User: The target is a DUF2553 domain-containing protein from Neobacillus.

Target sequence: MDYSYEELVRDIKMGHEIEFSYKGKIYGTLNVKEGFGLGENNKEFVFYKNPQELLDNGTINGKKLKDIWDKVEIITIF

Starting minibinder: QNLYKLYISVRQLMRPPKRGVYEEEKELLKRLAERALAEVPGYTMSDIDRVEFVFDGDTVTVTLFFNDDTTYTATLRLNQ

Predicted complex (target, then binder):
Amino acid sequence: MDYSYEELVRDIKMGHEIEFSYKGKIYGTLNVKEGFGLGENNKEFVFYKNPQELLDNGTINGKKLKDIWDKVEIITIF
Amino acid sequence: QNLYKLYISVRQLMRPPKRGVYEEEKELLKRLAERALAEVPGYTMSDIDRVEFVFDGDTVTVTLFFNDDTTYTATLRLNQ
Repeated sequence: MDYSYEELVRDIKMGHEIEFSYKGKIYGTLNVKEGFGLGENNKEFVFYKNPQELLDNGTINGKKLKDIWDKVEIITIF
Repeated sequence: QNLYKLYISVRQLMRPPKRGVYEEEKELLKRLAERALAEVPGYTMSDIDRVEFVFDGDTVTVTLFFNDDTTYTATLRLNQ
């Protein structure tokens, strides 16, 4: 993996938005007025009040980002 | 059933990515947001927080979410 979980943590805290794929589906994070969002493309996003809450509590298929990051592929970092 | 929703921040519409390529799809989304914005006098792209796109066949419903909590919704044809 050429983009580590530690890099993800730094980038989300800096306000970047990350688009990635996992098991054939596309997901992303958002940094908007409503908060820090995590969700699948074409589906509703769940919003967290700060980056740490997203990282601690955000899930994809019931798994946290930390637990799946070895299996993701980065598409775009905004 | 063939609805397709996108939520996109103004950052993704207006700024080149840190990593990756700016896709033609993002340029289309930016143009659609601009078409919707033209219907709302007094607002500019910098007033937008995020945009929601709902695609249904040839049409797209564009909702602009402004930083002042105002919203505006336009229905546009994709071939326009």

All structures and outcomes here are predictions, with no measurements behind them.

Imagine a binder that differs from this one only by Y7F and K18A. How would its affinity compare?

Reply: Predicted affinity is much lower, so the starting design stays. Y7, on the first strand, only grazes the target. K18, in a loop, forms a salt bridge with target D11 and lies against H16 and I77. Alanine cannot supply that charge or reach, a plausible cause, though the variant has no reliable pose to inspect.

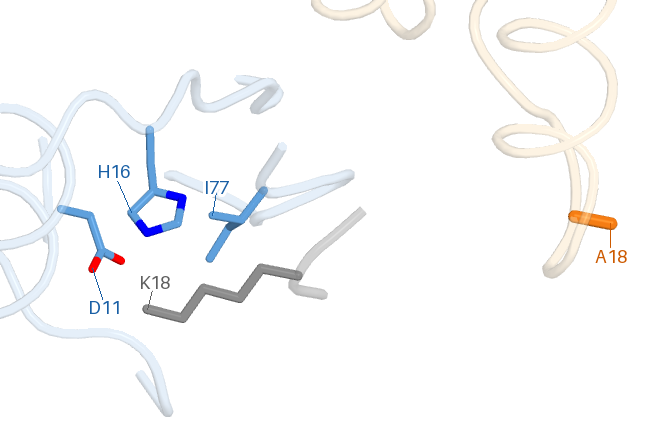
K18A overlaid on the earlier pose near target D11, H16 and I77, with the old side chain gray, the new one orange and target residues blue. Throughout, dashed lines are the polar contacts of just the one model drawn; the text goes by what most predictions agree on, which may be fewer bonds.

User: Do K5E and D68S compromise recognition of the target?

Reply: Yes, predicted recognition suffers badly, and no convincing pose emerges. K5 pairs with target E44, so glutamate could turn attraction into repulsion. D68, in a loop, merely brushes target K33.

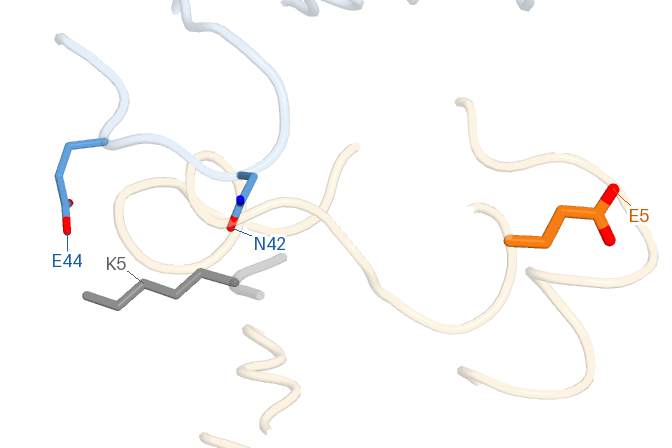
K5E overlaid on the earlier pose near target N42 and E44.

User: What happens to affinity when K5R and Y7Q are introduced?

Reply: Predicted affinity rises, and both substitutions carry forward. The pose shifts: R5 gives up lysine's salt bridge with target E44, rests against N41 and hydrogen-bonds to N41 and N42. Q7 settles against target L30, which tyrosine only skimmed. Binder Y4 moves from target N41 and N42 to E19 and I26. The gain may come from this broader rearrangement.

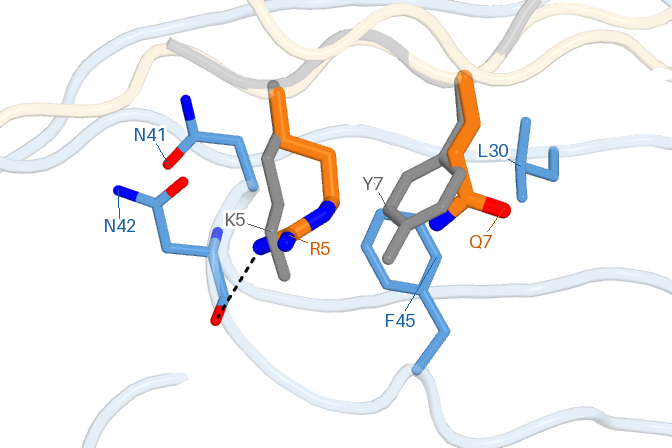
K5R and Y7Q near target L30, N41, N42 and F45, with the old binder overlaid on the new pose.

User: Does adding Q7L and P17L lose affinity?

Reply: Yes, the predicted loss is large, with no dependable pose. Leucine might seem suited to Q7's neighbor, target L30, but it removes a polar group. P17 hardly touches target T76 and I77, yet its rigid ring may shape the loop carrying binder K18 and R19. The contacts leave the cause open.

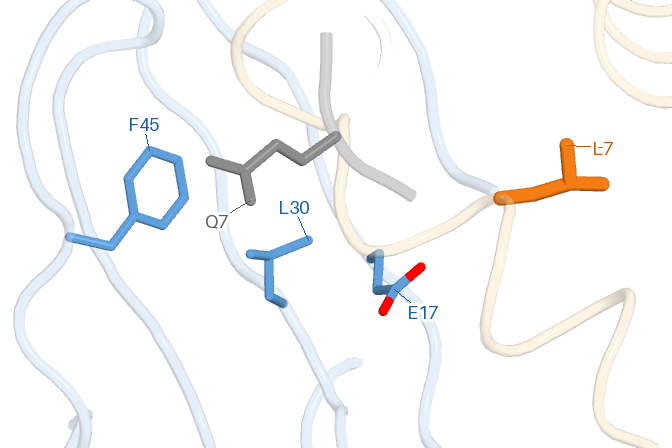
Q7L overlaid on the earlier pose near target E17, L30 and F45.

User: Would I8V and K26H be worth keeping?

Reply: Yes, predicted binding improves greatly, and this becomes the best design so far. V8 keeps isoleucine's contact with target F78, while H26, on the second helix, makes less contact with it than lysine did. Binder L29 now reaches F78, and Q12 hydrogen-bonds to its backbone. Trimming the surrounding side chains may let this terminal aromatic residue sit better, though neither substitution can be credited alone.

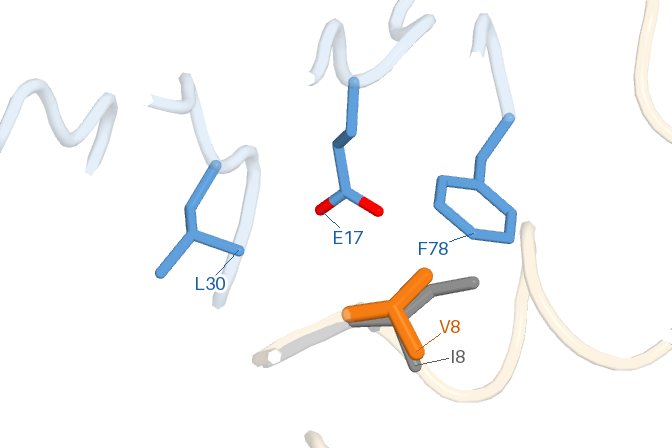
I8V near target E17, L30 and F78.

User: Imagine the best design so far with K18T and D69S. How would its affinity compare?

Reply: It is predicted to be far lower, so both are dropped. T18 loses the salt bridge to target D11 and scarcely reaches H16 and I77. S69, on the fourth strand, loses the salt bridge to target K33. Short, neutral side chains probably cannot replace these charge pairs.

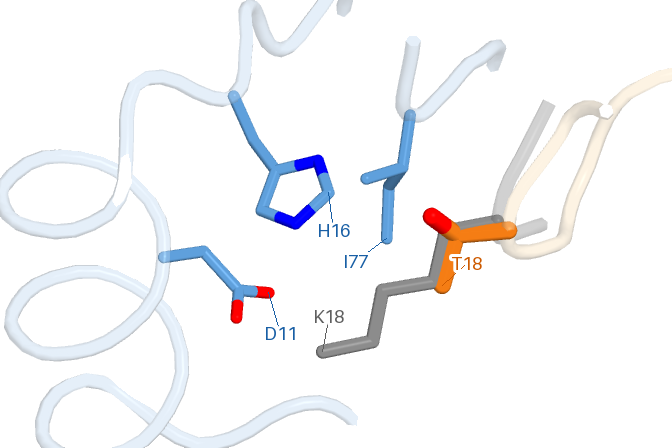
K18T near target D11, H16 and I77.

User: Do R5L and R50I compromise recognition?

Reply: Yes, severely in the prediction. L5 still contacts target N41 and keeps its own backbone hydrogen bond, but loses arginine's bond to the N41 backbone. I50, on the second strand, touches target V32 as arginine did. Binder Q7 also leaves target L30. Hydrophobic contact seems a poor replacement for polar reach here.

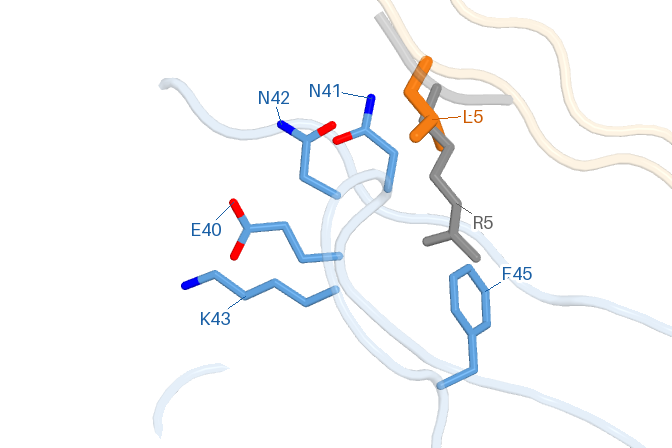
R5L near target E40, N41, N42, K43 and F45.

User: What happens to affinity with S9W and D49E?

Reply: Predicted affinity falls sharply, and the binder finds no credible pose. S9 hydrogen-bonds to target E17, where tryptophan may be too bulky. D49 nestles against target V32 and K33 and bonds to the K33 backbone, a geometry that the longer glutamate could upset despite its identical charge.

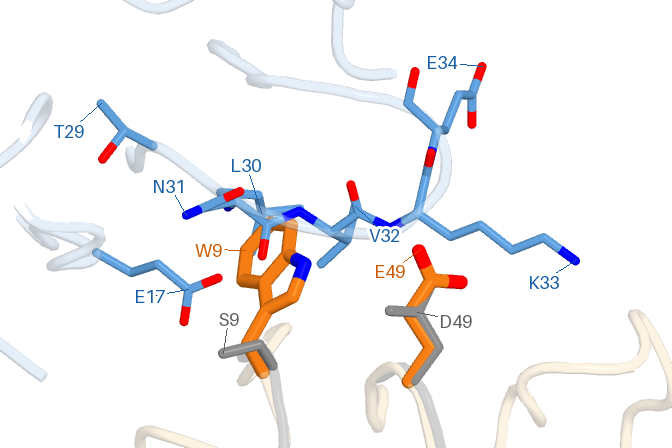
S9W and D49E overlaid on the earlier pose near target E17 and T29 through E34.

User: Does the variant with Q7M and K18R lose affinity?

Reply: Yes, it is predicted to lose a great deal. M7 still touches target L30, and R18 keeps the salt bridge to target D11. The backbone bond from position 18 to target I77 disappears, and binder Q12 switches from the backbone of target F78 to G15. These modest changes do not fully explain the drop.

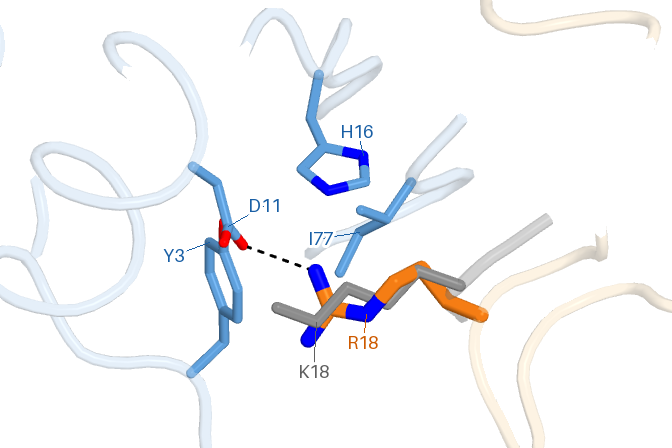
K18R near target Y3, D11, H16 and I77.

User: Would K18A and D49H be worth keeping?

Reply: No, predicted binding declines steeply. A18 retains only contact with target I77, losing D11 and H16. H49 still touches target K33 but loses the bond to its backbone and the contact with V32. Two separate polar anchors go at once, which probably accounts for the result.

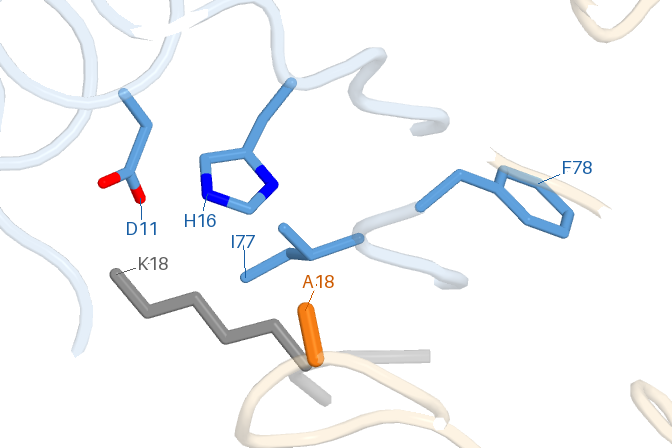
K18A near target D11, H16, I77 and F78.

User: Imagine the best design so far with only R5K and K18R. How would its affinity compare?

Reply: Predicted affinity is lower, although both charges are preserved. K5 stays against target N41 but lacks arginine's bond to its backbone. R18 keeps lysine's contacts, while binder Q12 again lets go of the target F78 backbone. Side-chain shape appears to matter beyond charge at one or both positions.

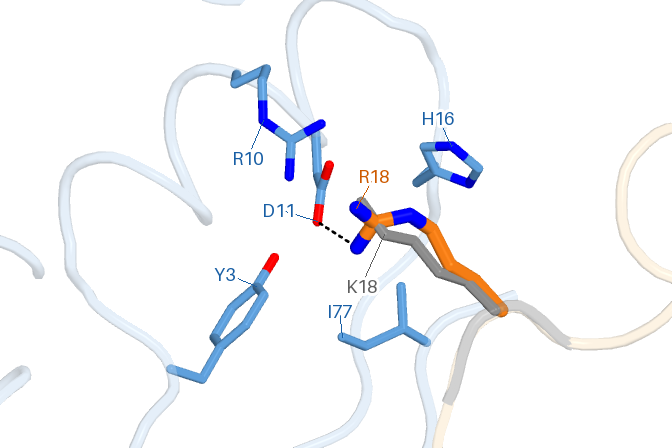
K18R near target Y3, R10, D11, H16 and I77.

User: Do R5S and L29E compromise recognition?

Reply: Yes, predicted recognition weakens. S5 trades arginine's contacts with target N41 for backbone bonding to N42. E29, on the second helix, no longer touches target F78, and binder L6 leaves it too. A carboxylate is probably a poor neighbor for that aromatic ring.

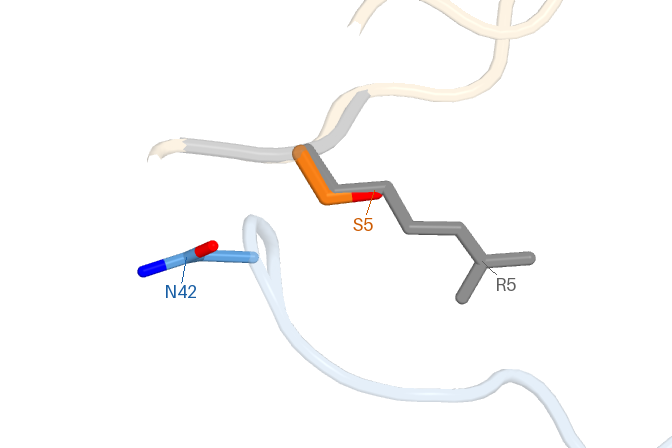
R5S near target N42, with the old binder overlaid on the new pose.

User: What happens to affinity when R19K and V21P are introduced?

Reply: Predicted affinity plunges, with no trustworthy pose. R19, in the loop, pairs with target D2 and lies along I74 and I77; lysine keeps the charge but has less reach. V21 only grazes target I75, but proline could distort the second helix or the loop leading into it.

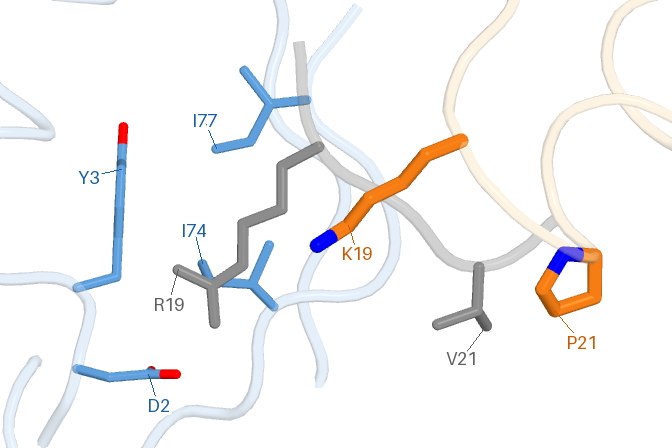
R19K and V21P overlaid on the earlier pose near target D2, Y3, I74 and I77.

User: Does the variant with Q12N and E25K lose affinity?

Reply: No, it gains predicted affinity and becomes the best design so far. N12, on the first helix, gives up the bond to the target F78 backbone but stays against that residue and hydrogen-bonds to G15 and E17. E25 made no lasting contact, whereas K25 forms a salt bridge with target E19 and a hydrogen bond to T76, so a positive charge seems to suit this spot.

Elsewhere, binder R11 and R15 gain bonds to target N31 and H16, respectively. Binder R19 switches from target D2 to E7, and the loop's backbone bonds to target I77 are lost, suggesting they are dispensable.

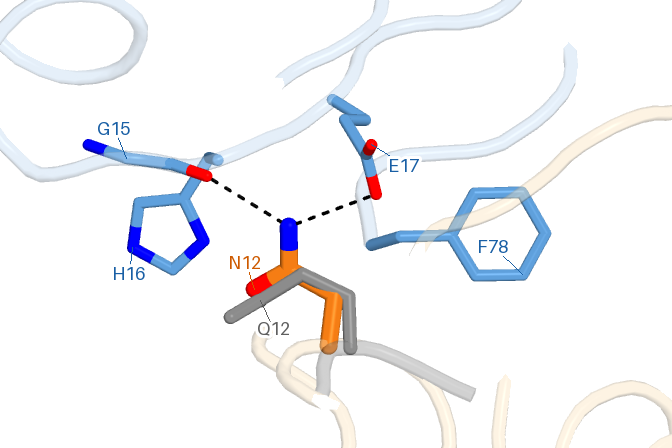
Q12N near target G15, H16, E17 and F78.

User: Would V8T and K25P be worth keeping?

Reply: No, predicted binding is far poorer. T8 keeps contact with target F78 and adds a hydrogen bond to E17, but P25 loses both target E19 and T76. Proline may also bend the second helix, consistent with binder Y22 slipping off target I77.

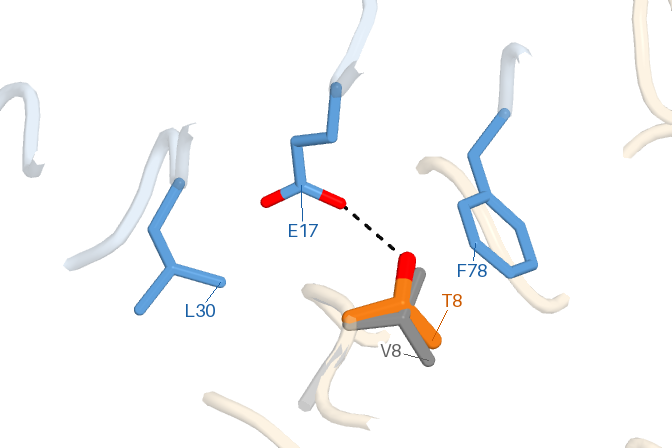
V8T near target E17, L30 and F78.

User: Imagine the best design so far with L3G and Y22V. How would its affinity compare?

Reply: It is predicted to be lower. G3, near the binder's N-terminus, loses leucine's backbone bond to target N42. Y22 spreads across target I75, T76 and I77, and valine, probably too short, loses that whole patch. Binder K18 also ends up near target R10, a like charge.

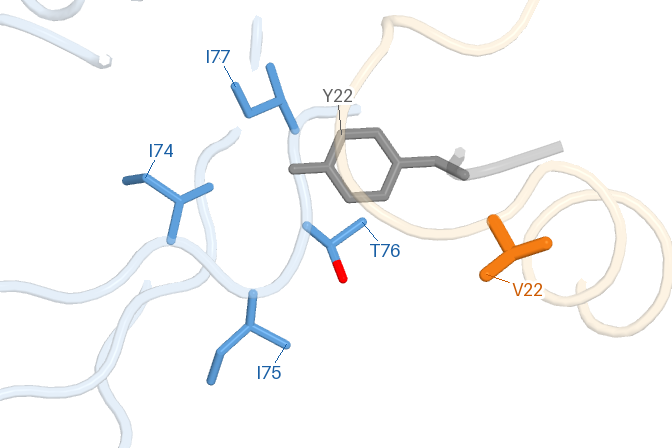
Y22V near target I74, I75, T76 and I77.

User: Do K25A and N67K compromise recognition?

Reply: Yes, predicted recognition is much worse. A25 reaches neither target E19 nor T76. K67, in a loop, keeps the backbone bond to target K33, though it brings a positive charge near that lysine. Binder R11 also loses target N31. The decline without a proline supports a role for K25's own contacts, but this step does not isolate it.

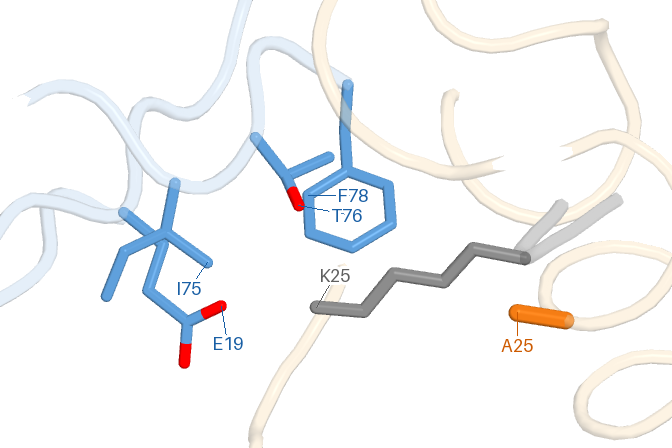
K25A near target E19, I75, T76 and F78.

User: What happens to affinity with R5Q and L6N?

Reply: Predicted affinity drops heavily. Q5 keeps its own backbone bond to target N41 but loses arginine's bonds to the backbones of N41 and K43. N6, next along the strand, gives up leucine's contact with target F78 and only brushes E19 and N41. The amides seem to supply neither arginine's reach nor leucine's nonpolar surface.

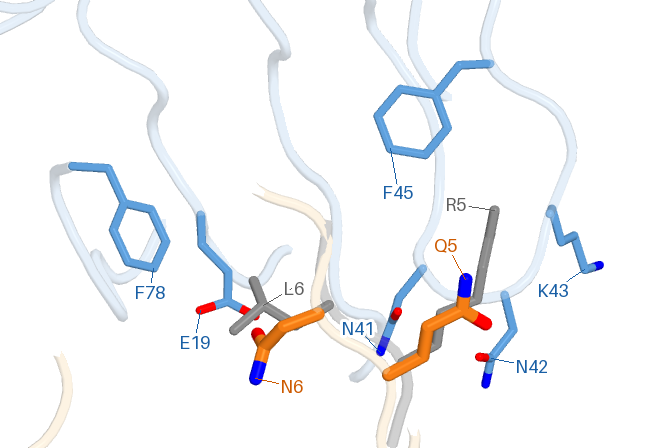
R5Q and L6N near target E19, N41, N42, K43, F45 and F78.

User: Does the variant with L6E and Y22T lose affinity?

Reply: Yes, the predicted loss is large. E6 abandons target F78 and puts a negative charge near target E19, where repulsion is likely. T22, like valine, loses the patch from target I75 to I77. Binder Y4 also comes away from target E19 and I26.

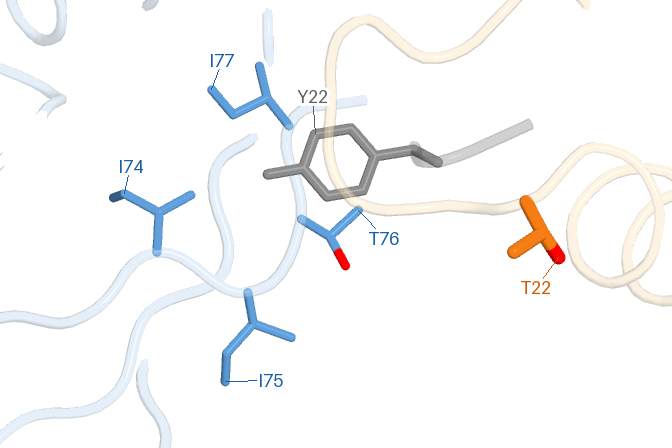
Y22T near target I74, I75, T76 and I77.

User: Which design is best overall?

Reply: The one carrying K5R, Y7Q, I8V, Q12N, E25K and K26H. It is predicted to bind far better than the start, with a confidently modelled interface.

Final sequence: QNLYRLQVSVRNLMRPPKRGVYEEKHELLKRLAERALAEVPGYTMSDIDRVEFVFDGDTVTVTLFFNDDTTYTATLRLNQ

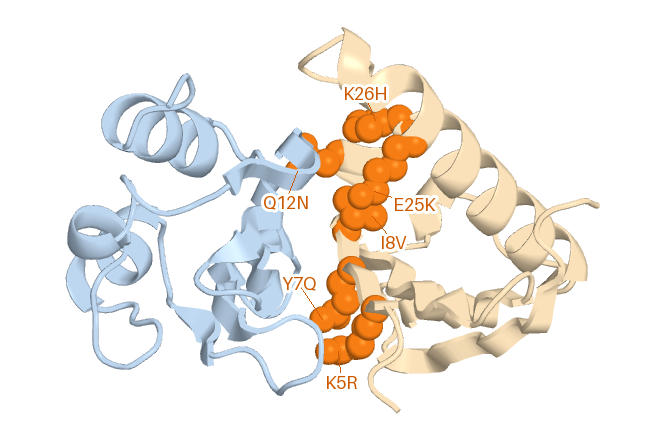
The final complex, with the target pale blue, the binder pale orange and side chains that differ from the start as orange spheres.

User: What does this target want from a binder?

Reply: The predictions favor nonpolar contact with the target's C-terminal strand, ringed by well-placed polar groups. Binder L6, V8 and L29 meet target F78, while the large aromatic Y22 covers target I75 to I77. Positive side chains answer the acidic residues: binder K18 with target D11, R19 with E7, and K25 with E19.

Binder R5 supplies long-reaching hydrogen bonds to the backbone of target N41 and K43, and Q7 rests by target L30. The small, polar binder residues S9 and N12 bond to target E17, while binder D49 and D69 engage target K33.

The predictions argue against polar or acidic replacements for the leucines beside target F78, small residues at binder positions 18, 22 and 25, bulk at position 9, and proline in the second helix. Even exchanges between lysine and arginine deserve caution. Because every step pairs two substitutions, these preferences for individual positions remain inferences.